Editing a nanobody against the archaeal ribosomal protein eL14

The starting design was a 122-residue nanobody set against eL14, an archaeal protein of the large ribosomal subunit. All structures and binding outcomes here were computed, not measured.

Target sequence: MKVYDVGRICVKTSGREAGLKCVIVDIIDDNFVLVTGPKSVSGVKRRRANIRHLEPLEYKISISKGASDEEVKAALEKAGLIEFMKEKVKPTVSTTFV

Starting nanobody: QVQLQESGGGLVQAGGSLRLSCAASGNIDKIYIMGWYRQAPGKEREFVASINSVGNTIYADSVKGRFTISRDNAKNTVYLQMNSLKPEDTAVYYCAVFARLRGSGRDIGRYWGQGTQVTVSS

Predicted structure:
């Protein structure tokens, strides 16, 4: 099931940033969340994002609602995910989306 | 190109144990995350467990305390030790990896195995 919660790692699915990964840091409403790569890690700037343009992954980090980019980076380091977050997901891979 | 070969599935009584294996081969530069998923008939595929390149693990709530994921980096192989099995664990179990292939630059892909059937009888 698709879950858009705080700490969720997502792949952006459209636009110039398609394939870049980001973390949900806050829930704005039923359609919008606040995300960050952070920019220094994945290149995704802290911004509001429509959930329809995010594919959530099964990976989640432990952060507080509204966590700063520095806190997110530290949590990613602790989870061993920095190198993973830096890589772009290929749009033509053999995957099953849920 | 990545090829994933699952093994270790089968029929087991409730309360029993099984150990699944999945070996990754092909033109692989780096494997970032290896994981297990399962799909029961008429249900969506669900996440079971994952392990990343530094050994950090994540488990679905339904398997915590019963299943253990591990990996052998020398063999590019991930394992799932399944203890205290329940009929609700009956499913096709799929291995998946996030990997970068040689020559792909910074792009990674998710690759899936064919699946192995696990059947837990009451």
């Amino acid at each position: 099931m698709k879950v858009y919660d705080v700490g969720r790692i997502c792949v952006k699915t459209s636009g110039r940033e398609a394939g870049l990964k980001c973390v949900i840091v806050d829930i704005i409403d039923d359609n919008f969340v606040l995300v960050t790569g952070p920019k220094s890690v994945s290149g995704v700037k802290r911004r509001r994002a429509n959930i329809r343009h995010l594919e959530p992954l099964e990976y989640k980090i432990s952060i507080s609602k509204g966590a700063s980019d520095e806190e997110v980076k530290a949590a990613l380091e602790k989870a061993g995910l920095i190198e993973f977050m830096k890589e772009k997901v290929k749009p033509t891979v053999s995957t099953t989306f849920v | 190109q990545v090829q994933l070969q699952e093994s270790g599935g089968g029929l087991v009584q409730a309360g029993g144990s099984l150990r699944l294996s999945c070996a990754a081969s092909g033109n692989i530069d780096k494997i970032y995350i290896m994981g297990w998923y399962r799909q029961a008939p008429g249900k969506e595929r669900e996440f079971v467990a994952s392990i990343n390149s530094v050994g950090n693990t994540i488990y679905a709530d339904s398997v915590k305390g019963r299943f253990t994921i591990s990996r052998d980096n020398a063999k590019n192989t991930v394992y799932l030790q399944m203890n205290s099995l329940k009929p609700e664990d009956t499913a096709v179990y799929y291995c998946a990896v996030f990997a970068r292939l040689r020559g792909s630059g910074r792009d990674i892909g998710r690759y899936w195995g064919q699946g192995t059937q696990v059947t837990v009888s009451s």

With each chain numbered sequentially, the binder's CDR1 and CDR2 lay along the target's A79 to F84 stretch, which is mostly helical. CDR3 followed the target's E87 to K90 loop, pairing backbone to backbone through R106 and I108. The binder's F98 rested among target residues L57, Y59, F84 and V89, while its Y37, F47 and R110 gathered around the target's E58. Edits were made to the binder, and each variant was compared with its parent, the best design up to that point.

D107Q with R110K gave a much worse predicted binder. In CDR3, Q107 still lay against the target's K90, and K110 kept the salt bridge to the target's E58. The contacts did not explain the drop, and neither edit could be singled out.

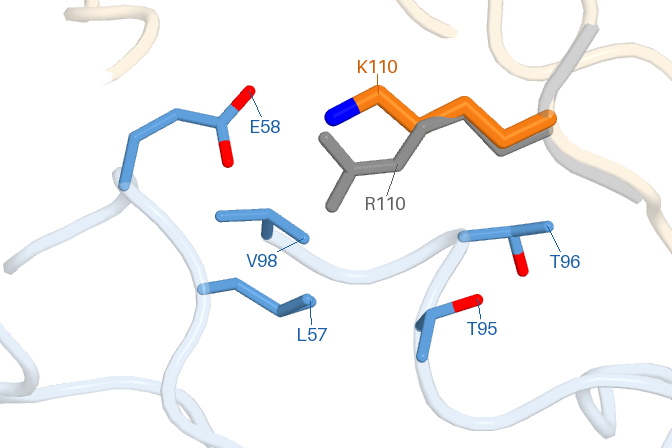
R110K near target residues L57, E58 and T95, with the old side chain gray, the new one orange and the target blue. Only one of the repeated predictions is pictured each time, with dashes for its possible hydrogen bonds; the text counts only contacts that most of the models share.

All told, the Y32S and R100H variant was predicted to bind more weakly. In CDR1, serine kept tyrosine's hydrogen bond to the target's E87 but lost its contact with E83 and F84. In CDR3, histidine replaced a salt bridge to E87 with a hydrogen bond, and the binder's N52 also let go of the target's A79 backbone. Less coverage of the helix and less positive charge may both have mattered.

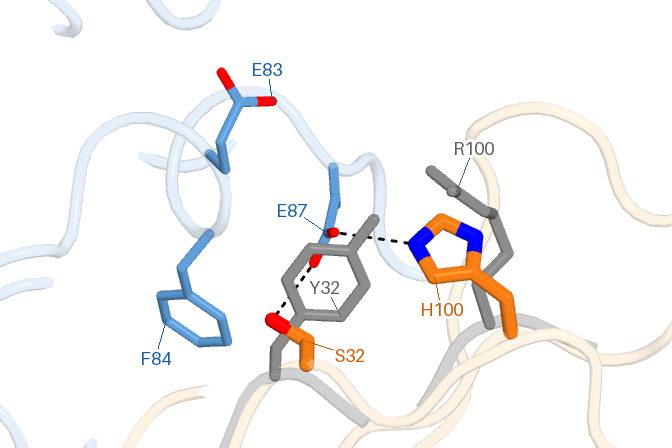
Y32S and R100H with target residues E83, F84 and E87.

Introduced together, S53D and D107I improved the predicted affinity. D53 in CDR2 grazed the target's G80, where serine had made no steady contact, and I107 took over aspartate's place against K90. Isoleucine may suit the hydrocarbon stem of that lysine, though the binder's R106 also gained salt bridges to the target's E83 and E87. The credit could not be divided, and both edits entered the parent.

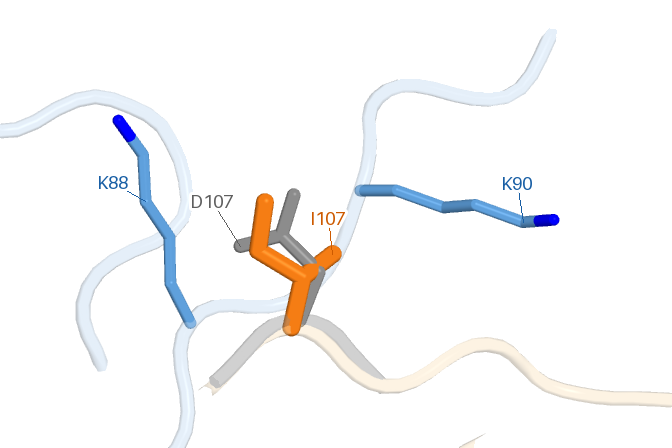
D107I beside the target's K88 and K90.

Once Y32F and F98L were introduced, the binder became far weaker in prediction, with no reliable placement on the target. The edits removed the hydroxyl from a tyrosine that had hydrogen-bonded to the target's E87, and the ring that had touched L57, Y59 and F84. Either loss could have contributed.

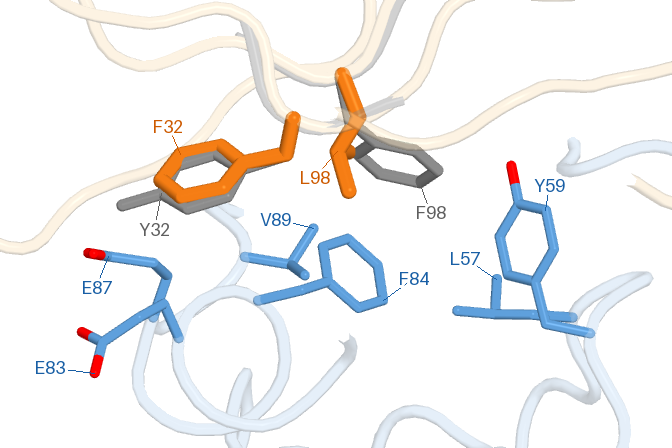
Y32F and F98L laid onto the parent's pose, near target residues Y59, F84 and E87.

For V54T, the computed verdict was unfavorable. Valine and threonine both only brushed the target's G80 from CDR2, while the binder's R106 lost its salt bridge to E83. Nothing local clearly accounted for the result.

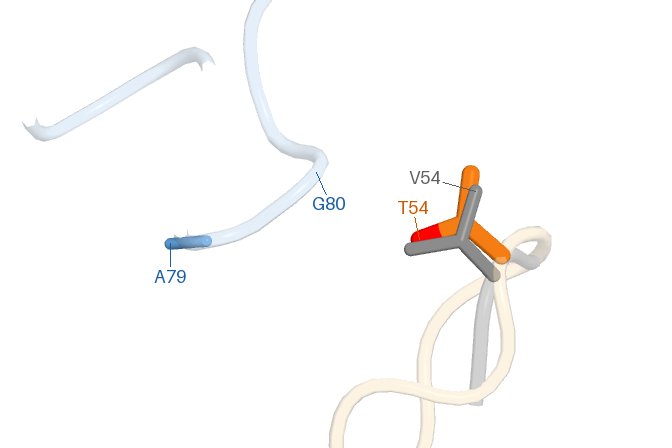
V54T next to the target's A79 and G80.

R106Y with I107V rendered the modelled binder much less sticky. Y106 kept the backbone bond to the target's K88 and still touched E87, but could not form arginine's salt bridges to E83 and E87. V107 stayed against K90, and the binder's E44 gained a hydrogen bond to the target's M1 backbone. Losing a positive charge beside acidic residues was the likelier cause, though it was not isolated.

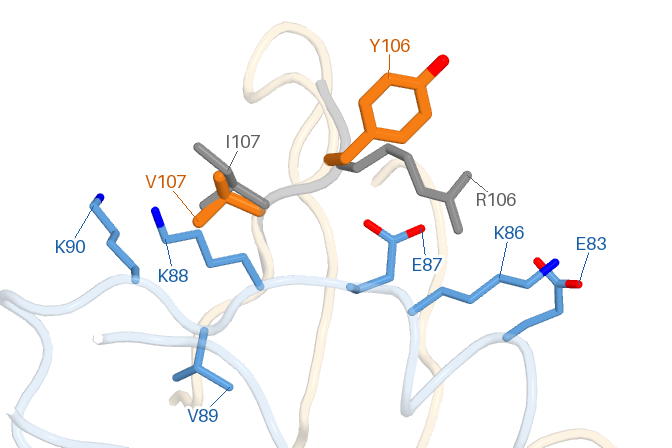
R106Y and I107V among target residues E83, E87, K88 and K90.

N52Y with G109W made for a far worse predicted binder, whose position was uncertain. N52 in CDR2 had hydrogen-bonded to the target's A79 backbone, and G109 in CDR3 had skimmed K90. Large rings may have crowded either site.

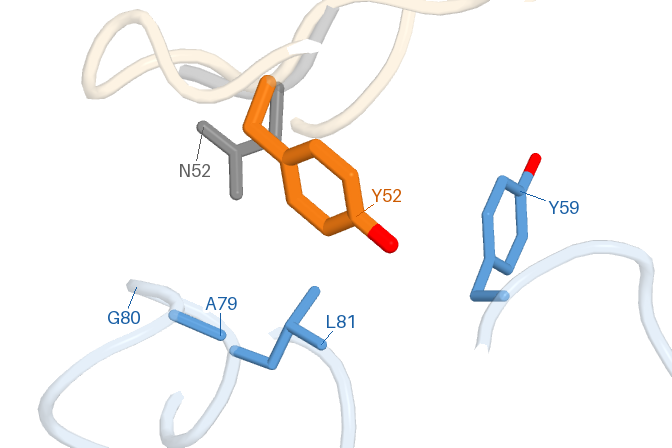
N52Y laid onto the parent's pose, near the target's A79, G80 and L81.

Overall, the R110L variant was expected to bind much more weakly. Leucine could not replace arginine's salt bridge to the target's E58, and no dependable pose emerged. As a lone edit, it gave direct evidence that R110 mattered, probably through that charge pairing.

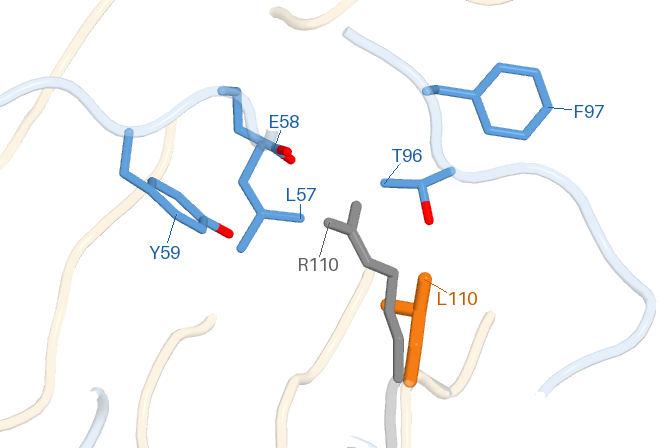
R110L laid onto the parent's pose, beside the target's L57, E58 and Y59.

Put into the binder, V54T and R106K sharply compromised the predicted affinity and left the pose unresolved. V54T alone had cost less on this same parent, which suggested that lysine added to the damage. It kept the charge of R106 but lacked the broad guanidinium group that had engaged the target's E83 and E87.

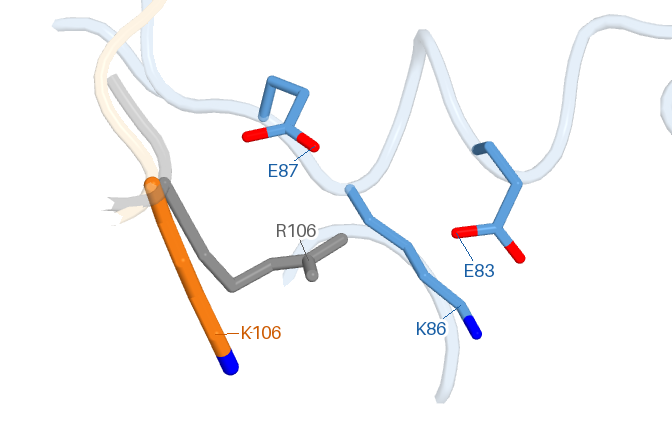
R106K laid onto the parent's pose, near the target's E83, K86 and E87.

With G109E in place, the binder became tighter in prediction. Glycine had hardly reached the target's K90, whereas glutamate lay along it and formed a salt bridge. The binder's Y111 lost its hydrogen bond to K90, and its R100 settled against E87. Giving the lysine an opposite charge apparently outweighed the lost bond, and G109E joined the parent.

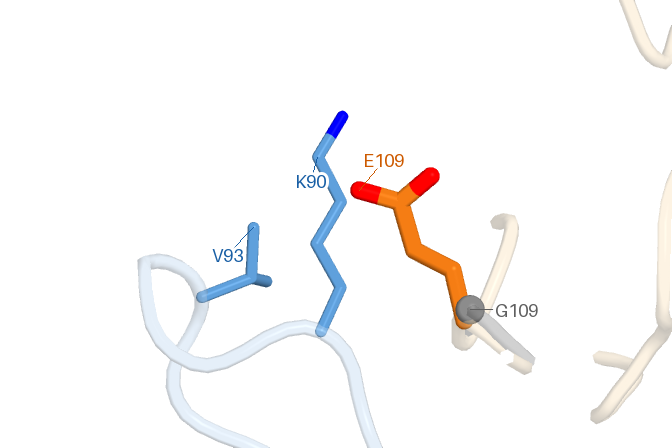
G109E with the target's K90 and V93.

The predicted verdict on S50W with I108E was strongly unfavorable, and the binder found no trustworthy placement. S50 in CDR2 had only grazed the target's Y59, but I108 had nestled against F84, E87 and V89. Glutamate there would put a negative charge beside both hydrophobic and acidic residues, although the bulky tryptophan may also have interfered.

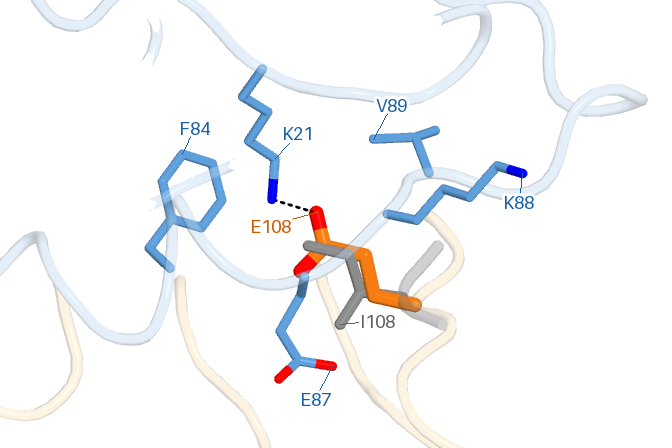
I108E near target residues F84, E87 and V89.

Y32W with E109F left the binder far less sticky in the model. The pose shifted: residue 32 left the target's E83, F84 and E87 for V11, E55 and P91, while residue 109 traded its K90 salt bridge for contact with E58. The binder's R106 also lost its backbone bond to K88. The new contacts evidently did not make up for the old ones.

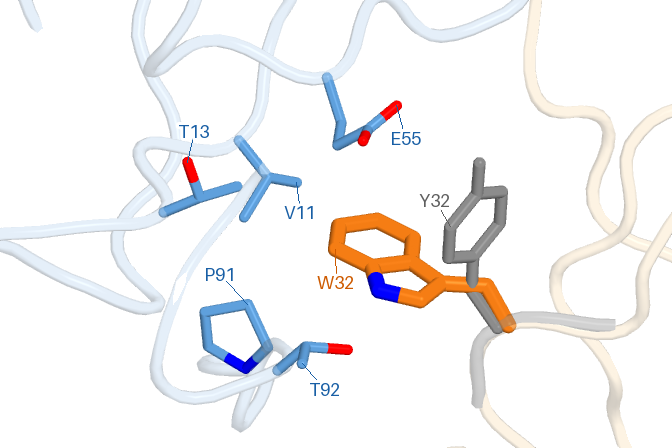
Y32W near the target's V11, E55 and P91, with the parent laid onto the new pose.

N56Y with F98L yielded a much worse predicted binder with no well-defined pose. N56 in CDR2 had rested against the target's A79, and F98 against Y59, F84 and V89. Leucine may have underfilled that hydrophobic patch, but the added tyrosine could also have been responsible.

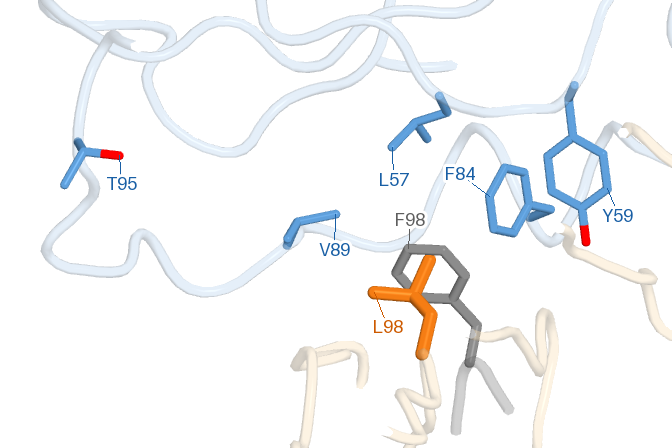
F98L among target residues L57, Y59, F84 and V89.

Taken together, Y32F and F98L, now on the parent carrying E109, were predicted to bind far more weakly. In a shifted pose, F32 touched the target's F84 and made a backbone hydrogen bond to Y59, but no longer reached E83 or E87. L98 merely brushed V89, and the binder's Y37 came away from E58. Every variant containing F98L had fared badly, though always with a second edit.

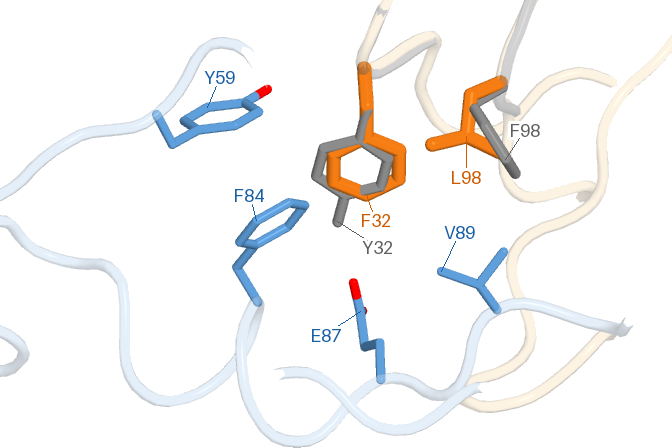
Y32F and F98L near the target's Y59, F84, E87 and V89, with the parent laid onto the new pose.

Added to the binder, N52Y and I108V greatly reduced the expected affinity, leaving its placement in doubt. Tyrosine again replaced the asparagine bonded to the target's A79 backbone, and valine shortened the side chain lying against F84 and V89. N52Y had now appeared in two poor variants, making it suspect without clearing I108V.

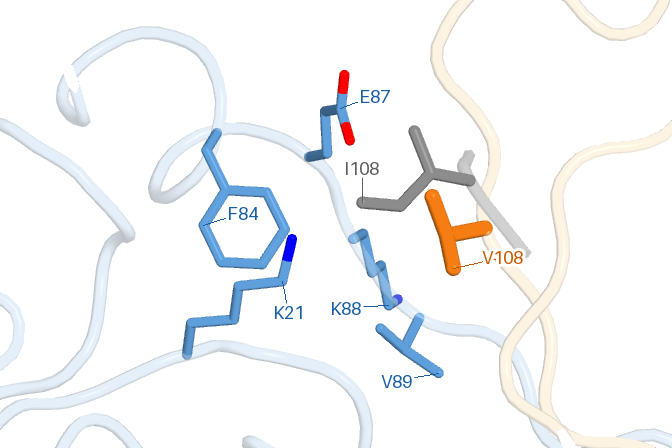
I108V near target residues F84, E87 and V89.

Once Y32L and F98W were made, the binder became a tighter one in the model. L32 kept contact with the target's E83 and F84 while giving up the hydrogen bond to E87. W98 touched L57 as well as Y59, F84 and V89, and hydrogen-bonded to Y59. Elsewhere, the binder's N52 gained a bond to the G80 backbone and its I107 reached K88, while its I58 left Y59. The larger ring plausibly filled the patch better, though its effect was not separated from leucine's. Both edits were carried forward.

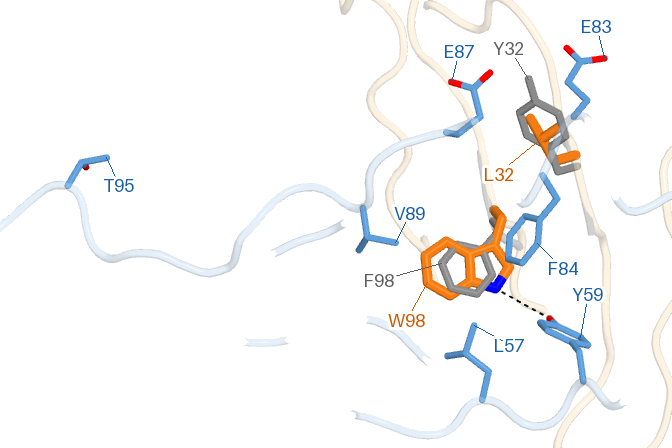
F98W and Y32L among target residues L57, Y59, E83, F84 and V89.

For R106Q with R110G, the computed verdict was heavily unfavorable, and no convincing pose was found. The edits removed the arginines that had paired with the target's E87 and E58, respectively. The result agreed with the earlier losses whenever either was replaced.

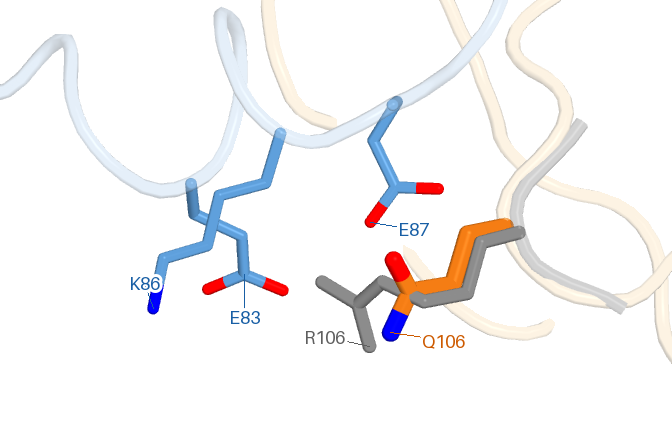
R106Q laid onto the parent's pose, near the target's E83, K86 and E87.

The best design overall carried Y32L, S53D, F98W, D107I and G109E. It was predicted to bind far better than the start, with a confidently modelled interface.

Final nanobody: QVQLQESGGGLVQAGGSLRLSCAASGNIDKILIMGWYRQAPGKEREFVASINDVGNTIYADSVKGRFTISRDNAKNTVYLQMNSLKPEDTAVYYCAVWARLRGSGRIIERYWGQGTQVTVSS

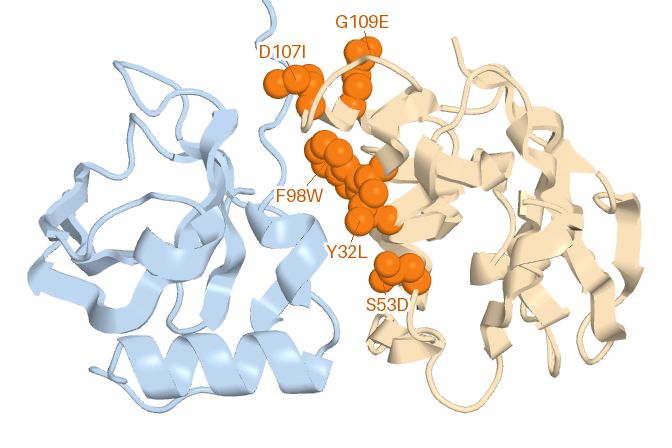
The final complex, with the target pale blue, the binder pale orange and side chains that differ from the start as orange spheres.

Against this target, the predictions favored a hydrophobic center ringed by matched charges. At the center, they favored a large aromatic at binder position 98 for the target's L57, Y59, F84 and V89, with I108 alongside and CDR3 backbone-paired to K88 and K90. Position 32 did well as leucine against the helix when combined with W98, so its hydrogen bond to E87 appeared dispensable. Around the edge, they favored R110 for the target's E58, R100 and R106 for its acidic E83 and E87 region, and E109 with I107 for its K90. The clearest single-edit support was for R110 and E109. D53 was less certain, since it arrived with I107 and ended up near the like-charged E83.

The predictions disfavored replacing R106 or R110, even with lysine, as well as threonine at 54, leucine at 98, a smaller or acidic residue at 108, and bulky rings at 50, 52, 56 or 109. Most of those warnings came from paired edits, so they apply more firmly to the combinations than to any one residue.